The target is SarZ, an HTH-type transcriptional regulator from Bacillaceae. Its binding site in this work was a helical face bordered by strands and loops, combining a hydrophobic patch with polar and charged side chains. Every structure was computer-generated and every binding outcome was predicted from those structures, so nothing was measured.

Target sequence, possibly a single domain: MEDQHLNYHSYLNLLRGALKVVEEDWQSAANDLGITQAEQHILWILFMEKKATMSKIAELGLWDLSTVMQIIKRLKSKQLVKTEKNENDLRVSYVTLTEKGAEIRKASSEKDHRFLQFIEHYGRSNQEFLEDFHSFLQTANSRFHGENFVRWVEKTSDFSKQ

Starting minibinder, 79 residues: PPFFDLDPRVLRALLRALFGNDPSGMSFEETFREHFGDGASADDLDEAASAIFDLADEADDDDDDDAVDAILRRFRARR

Predicted structure:
């Protein structure tokens, strides 16, 4: 009880500070590649999913569907993605990466991410804490974004280690 | 039941939601649910999004200054 105000306000300010580093690095990488941060994120989602409907991209990226539809139109005009119909259902379009889009996504993976480097270094001596912190983040994201989002994050984390 | 047979007023509302021009401020999914009810499936939403996206995508070379009206004019001409 004595540290209650410190726990709440300190968490919010420290989370904001950590997120600012993450966002700055993603923005810098996107700028270097000539795309927006949201476009970069969609390229990563498509890399992991191989193909997806626009509503699936919205679910996974935590965006509304209108925003995703507009970003996909822009990515398509940049020839970074394409839309295709499924032979089993010609009424639904799926989005996939083009070869150029896959190259941009790969270049994005080669950019430096300071917070990721910090977590990797910190984890060498603090693995139990990082496991508990990961569990905390899963709980919070499940509460606010649902179990499907968290399940997807866990499924795709193994892909990045391979 | 093809999405293309819908009331043009419904198509206009969905296109406005896509372009952010809906005066009510509703999202695309909210607009979809208002017209199709909560019983419409996720597959129905995917079909609507695909159809609206395709209509908007095909209008890139339209002469009209109002994209929503241009898209609807092209759709009407195909009927």
């Amino acid at each position: 009880m004595e540290d209650q105000h410190l726990n709440y306000h300190s968490y919010l300010n420290l989370l904001r500070g950590a997120l600012k580093v993450v966002e700055e690095d993603w923005q810098s990488a996107a700028n270097d590649l000539g795309i927006t941060q949201a476009e970069q994120h969609i390229l990563w989602i498509l890399f992991m999913e191989k193909k997806a409907t626009m509503s699936k991209i919205a679910e996974l990226g935590l965006w509304d569907l209108s925003t995703v539809m507009q970003i996909i139109k822009r990515l398509k005009s940049k020839q970074l993605v394409k839309t295709e119909k499924n032979e089993n259902d010609l009424r639904v379009s799926y989005v996939t990466l083009t070869e150029k889009g896959a190259e941009i996504r790969k270049a994005s993976s080669e950019k430096d991410h300071r917070f990721l480097q910090f977590i990797e270094h910190y984890g060498r001596s603090n693995q139990e804490f990082l496991e508990d912190f990961h569990s905390f983040l899963q709980t919070a994201n499940s509460r606010f974004h649902g179990e499907n989002f968290v399940r997807w994050v866990e499924k795709t984390s193994d892909f990045s280690k391979q | 039941p093809p999405f293309f047979d819908l009331d043009p007023r419904v198509l206009r509302a969905l296109l406005r939601a896509l372009f952010g021009n809906d005066p009510s401020g509703m999202s695309f999914e909210e607009t979809f649910r208002e017209h199709f009810g909560d019983g419409a499936s996720a597959d129905d939403l995917d079909e609507a999004a695909s159809a609206i996206f395709d209509l908007a995508d095909e209008a890139d070379d339209d002469d009209d200054d109002d994209a929503v009206d241009a898209i609807l004019r092209r759709f009407r001409a195909r009927r």

The binder's third helix made most of the initial contacts. Its F53 lay in the target's patch of M54, M69, I72, K73 and T83, while its E47, D54 and D57 formed salt bridges with target R91, K85 and K76. Binder L18 and F28 approached target M69 from the first and second helices. Each candidate was built from the best design so far, called the incumbent.

## Candidate 1

As a result of D46H and F53L, predicted affinity fell sharply. In the binder's third helix, H46 kept the hydrogen bond to target S55 but lost T53 and V92. L53 reached only target M54 and K73, suggesting that leucine underfilled the patch, although either substitution could have been responsible. The starting design remained the incumbent.

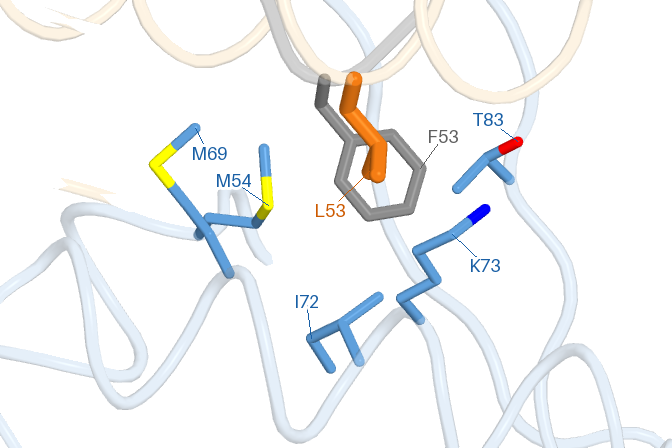
F53L near target M54, M69, I72, K73 and T83, with the old side chain gray, the new one orange and target residues blue. Only one of the repeated predictions is pictured each time, with dashes for its possible hydrogen bonds; the description keeps to bonds found in a majority of the models.

## Candidate 2

On a quick pass, F28N with D46E seemed to hurt modelled binding badly. Binder F28 had rested against target L65, S66 and M69, a largely nonpolar surface that probably suited asparagine poorly. Glutamate lengthened the side chain that had met target S55. The model could not place this candidate reliably, and it was dropped.

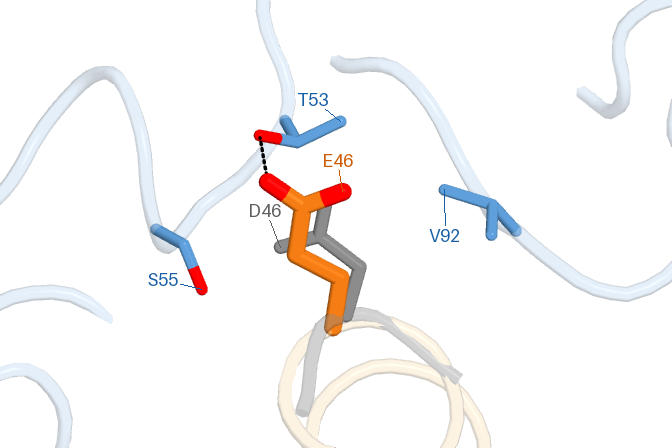
D46E beside target T53, S55 and V92.

## Candidate 3

From what the model said, F28Q with A49M likely diminished binding. Q28 retained only target L65. In the third helix, M49 added L65 to alanine's contact with target M69, but this apparently did not make up for the missing ring. Neither substitution was kept.

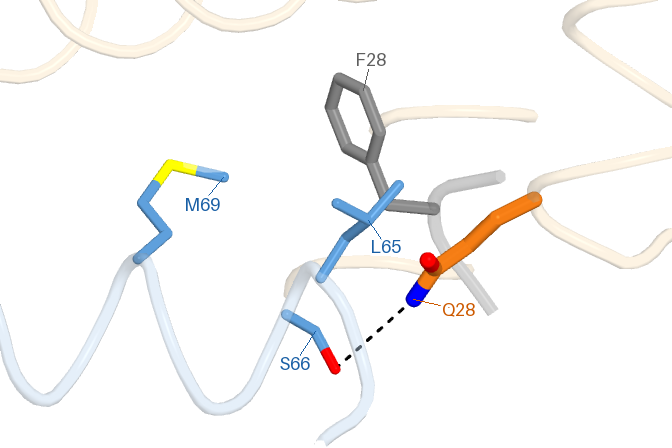
F28Q beside target L65, S66 and M69.

## Candidate 4

Judged against the incumbent, I52L with D57T conferred weaker predicted binding. Both sat in the third helix, where L52 lost touch with target M69. Short, uncharged T57 gave up the salt bridge to target K76 and only grazed K73, a plausible cost. The incumbent stood.

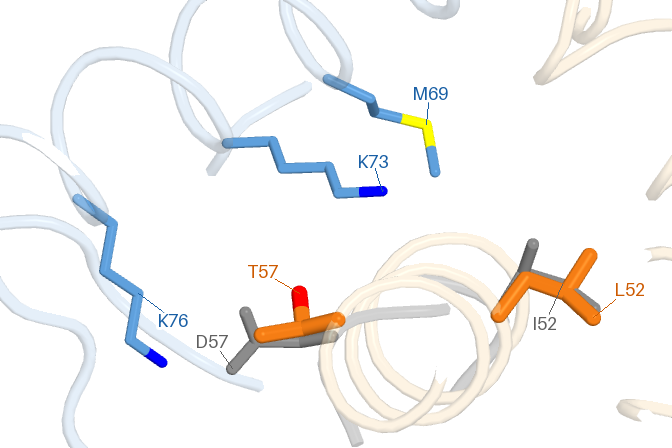
D57T and I52L near target M69, K73 and K76.

## Candidate 5

F28T, E47N and A49T together appeared to impair modelled binding severely. They removed the ring beside target L65, took away the charge facing target R91 and put a hydroxyl near target M69. No dependable complex emerged to show which mattered, and all were discarded.

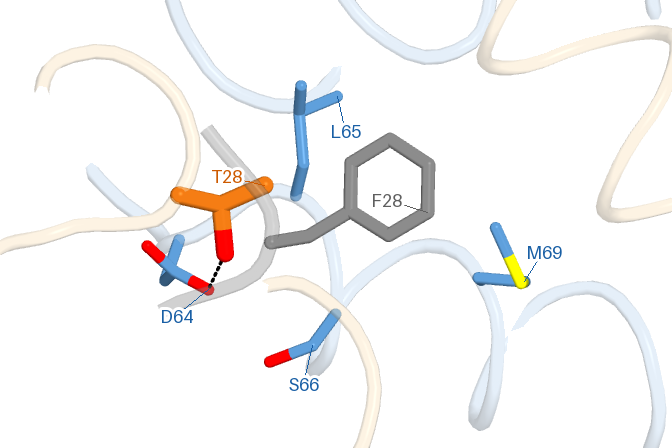
F28T near target D64, L65, S66 and M69.

## Candidate 6

Against the target, the F28L, D46F and I52M variant was predicted to perform far worse than the incumbent. Positions 28 and 52 stayed hydrophobic but changed shape, while F46 offered a bulky ring with no side-chain hydrogen bond for target S55. Its placement was too uncertain to interpret, and it was set aside.

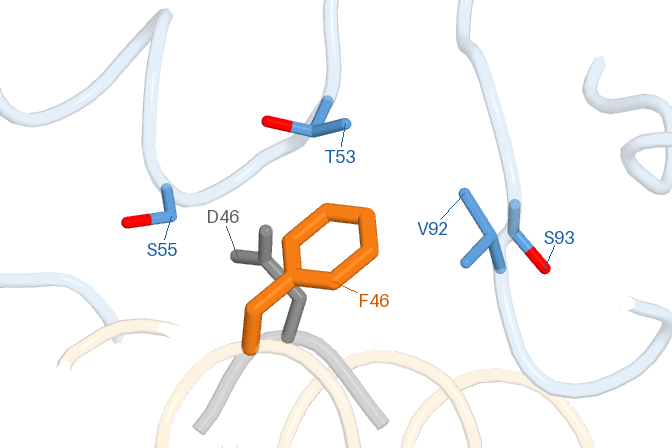
D46F near target T53, S55, V92 and S93.

## Candidate 7

As a result of A49F and F53K, computed affinity dropped steeply. These third-helix substitutions may have crowded target M69 and put a positive charge into the hydrophobic patch, close to target K73. That reading rested on chemistry alone, since the binding mode was unresolved. The incumbent was unchanged.

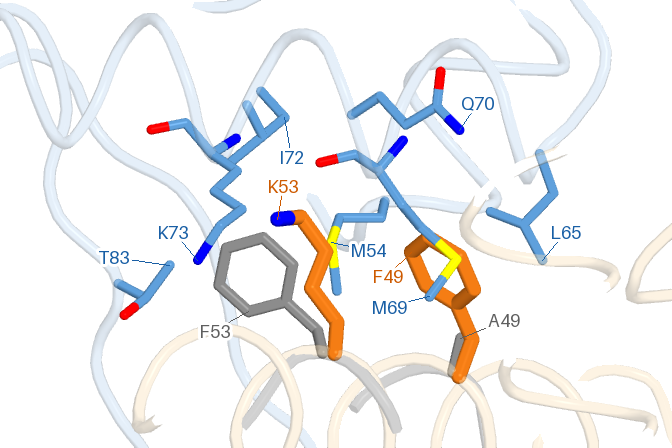
F53K and A49F laid onto the earlier design's pose, near target M54, L65, M69, I72 and K73.

## Candidate 8

At first look, F28E, D46E and I52M seemed very damaging to predicted binding. A carboxylate was probably a poor partner for target L65 and M69, and the side chains formerly against target S55 and M69 also grew longer. The model found no convincing arrangement, and the candidate was abandoned.

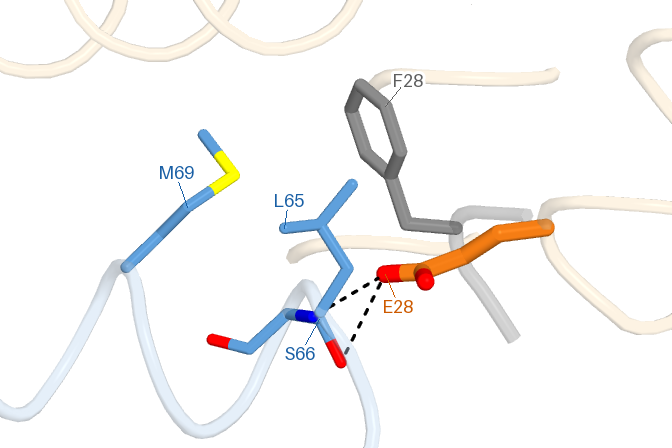
F28E beside target L65, S66 and M69.

## Candidate 9

According to the model, L18F, D46P and F53N likely weakened binding greatly. F18 added bulk in the first helix near target M69. Proline could not supply aspartate's bond to target S55 and may have disturbed the third helix, while N53 left little to cover the hydrophobic patch. No trustworthy structure resulted, and nothing was carried forward.

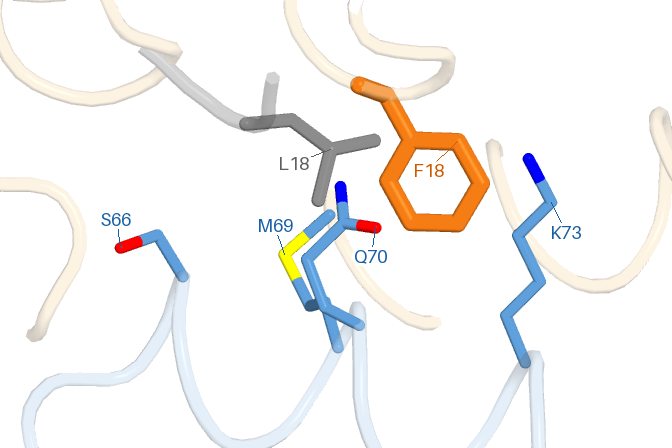
L18F near target S66, M69, Q70 and K73.

## Candidate 10

Compared with the incumbent, E47I, A56Y and A59V conferred improved predicted binding. Late in the third helix, Y56 spread over target M69, Q70 and K73 while keeping alanine's backbone hydrogen bond to K73. In the following loop, V59 gained its own backbone bond to that lysine. I47 still leaned against target R91, without the salt bridge. Broader coverage plausibly outweighed the lost charge pair, though no substitution was tested alone. This became the incumbent.

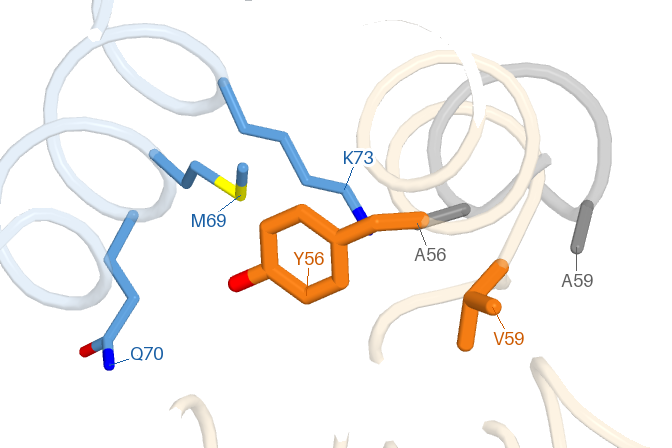
A56Y and A59V beside target M69, Q70 and K73.

## Candidate 11

D43H with A48V appeared to improve modelled binding. Early in the third helix, D43 had lacked a lasting partner, whereas H43 met target D89 and hydrogen-bonded to it. Replacing an acid near another acid with a hydrogen-bond donor offered a reasonable explanation. V48 stayed clear of the target but could have contributed indirectly. Both joined the incumbent.

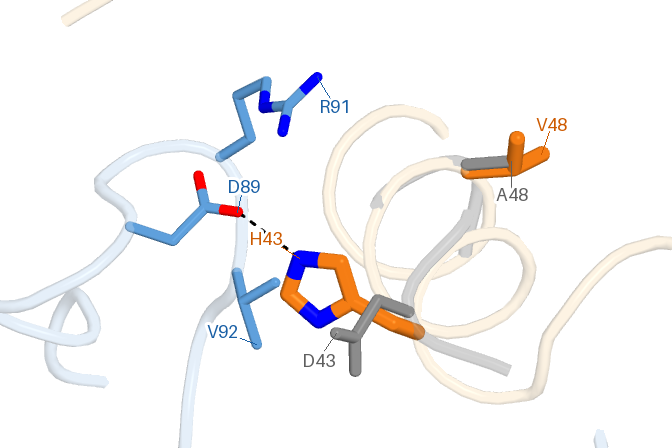
D43H and A48V, shown with target D89, R91 and V92.

## Candidate 12

The S27T and D57E variant was predicted to perform on par with the incumbent. T27, in the loop before the second helix, picked up a contact with target D64. E57 preserved the salt bridge to target K76, whose flexibility probably accommodated either acid. Neither substitution was adopted.

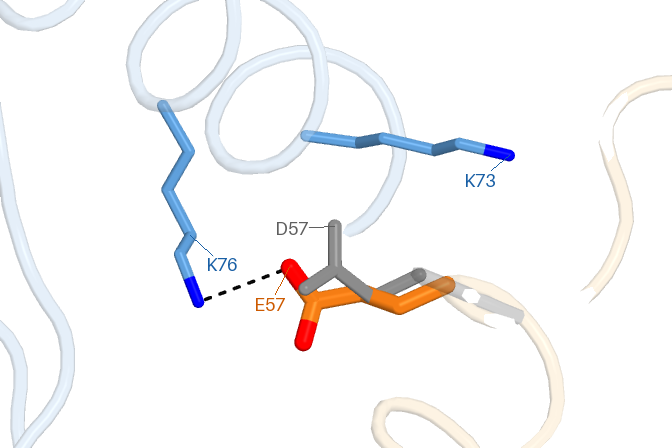
D57E near target K73 and K76.

## Candidate 13

With D7S, V10A and L18V, predicted affinity held. Binder positions 7, in a loop, and 10, in the first helix, remained outside the interface. V18 kept leucine's contact with target M69 and its backbone bond to Q70, so a smaller aliphatic side chain seemed sufficient. The incumbent stayed.

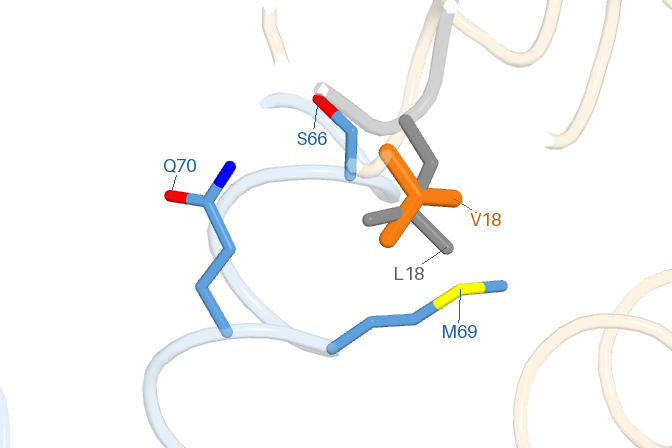
L18V beside target S66, M69 and Q70.

## Candidate 14

On a quick reading, L45P, Y56I and D57R seemed to hurt computed binding heavily. Along the third helix, P45 lost target S55 and L65, I56 only brushed M69 and K73, and R57 brought a positive charge up against K76. Binder H43 also separated from target D89. Helix distortion, lost coverage and repulsion could all have contributed, and the candidate was rejected.

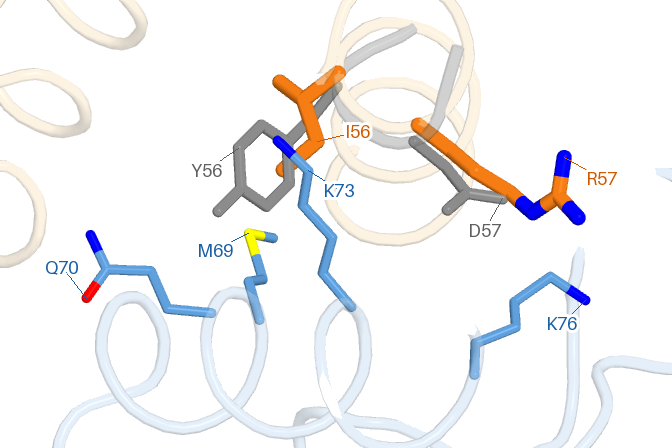
D57R and Y56I near target M69, Q70, K73 and K76.

## Candidate 15

By the model's account, D57E with L72V likely had no effect on binding. E57 again paired with target K76, and binder position 72, in the fourth helix, lay away from the target before and after. The incumbent was retained.

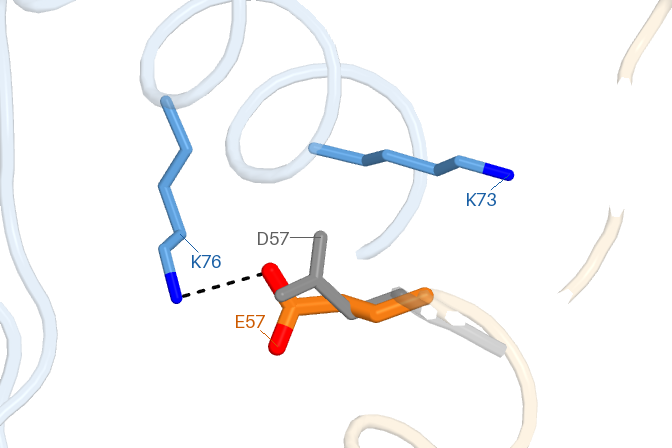
D57E beside target K73 and K76.

## Candidate 16

Relative to the incumbent, D46P, A49S and F53H conferred much weaker predicted binding. P46 lost the hydrogen bonds to target T53 and S55, and S49, like alanine, made only glancing contacts. H53 reached target M54 alone, suggesting that a smaller, polar ring could not stand in for phenylalanine. None was kept.

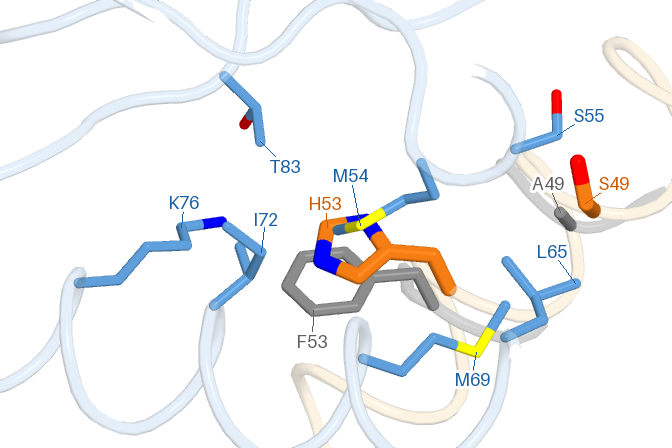
F53H and A49S near target M54, S55, L65, M69, I72 and K76.

## Candidate 17

A17I with L72V appeared to leave modelled binding unchanged. In the first helix, A17 had skimmed target S66, and I17 merely added a faint contact with Q70. Binder V72 remained off the interface. The incumbent stood.

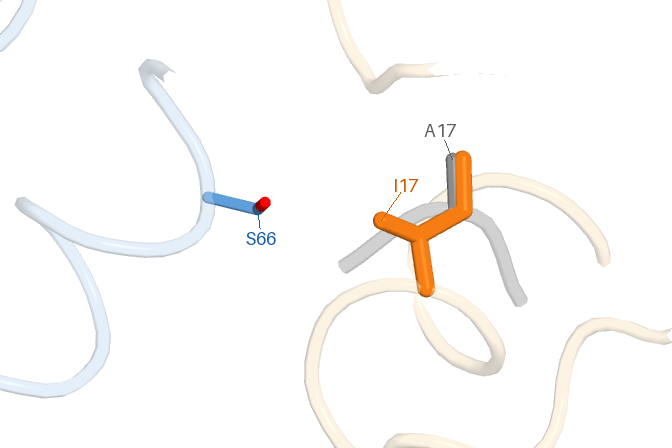
A17I beside target S66.

## The final design and what the target favored

Candidate 11 was the best overall, carrying D43H, E47I, A48V, A56Y and A59V. Its interface was modelled with confidence, and its predicted binding was far better than that of the starting design.

Final sequence: PPFFDLDPRVLRALLRALFGNDPSGMSFEETFREHFGDGASAHDLDIVASAIFDLYDEVDDDDDDDAVDAILRRFRARR

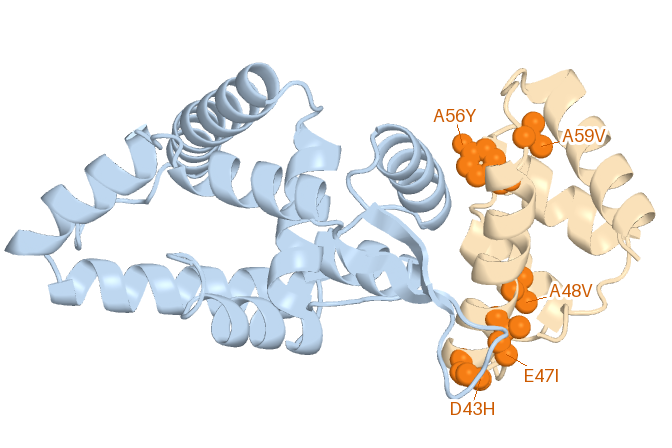
The final complex, with the target pale blue, the binder pale orange and side chains that differ from the start as orange spheres.

The predictions favored a hydrophobic center, with binder F53 against target M54, M69, I72 and K73, and binder F28 against target L65 and M69. They also favored the short acid D46, hydrogen-bonded to target T53 and S55. Every candidate that replaced one of these residues did worse, although always with other substitutions present.

Around that center, the predictions favored leucine or valine at binder position 18, leucine at 45, and either acid at 57 opposite target K76. The gains came with Y56 and V59 beside target K73 and with H43 facing target D89, while isoleucine could replace the acid facing target R91. Binder S50, bonded to the backbone of target S93, and D54, paired with target K85, persisted but were never varied.

On this evidence, the things to avoid were smaller or polar replacements for the two phenylalanines, prolines at binder positions 45 and 46, and a neutral or positive side chain opposite target K76.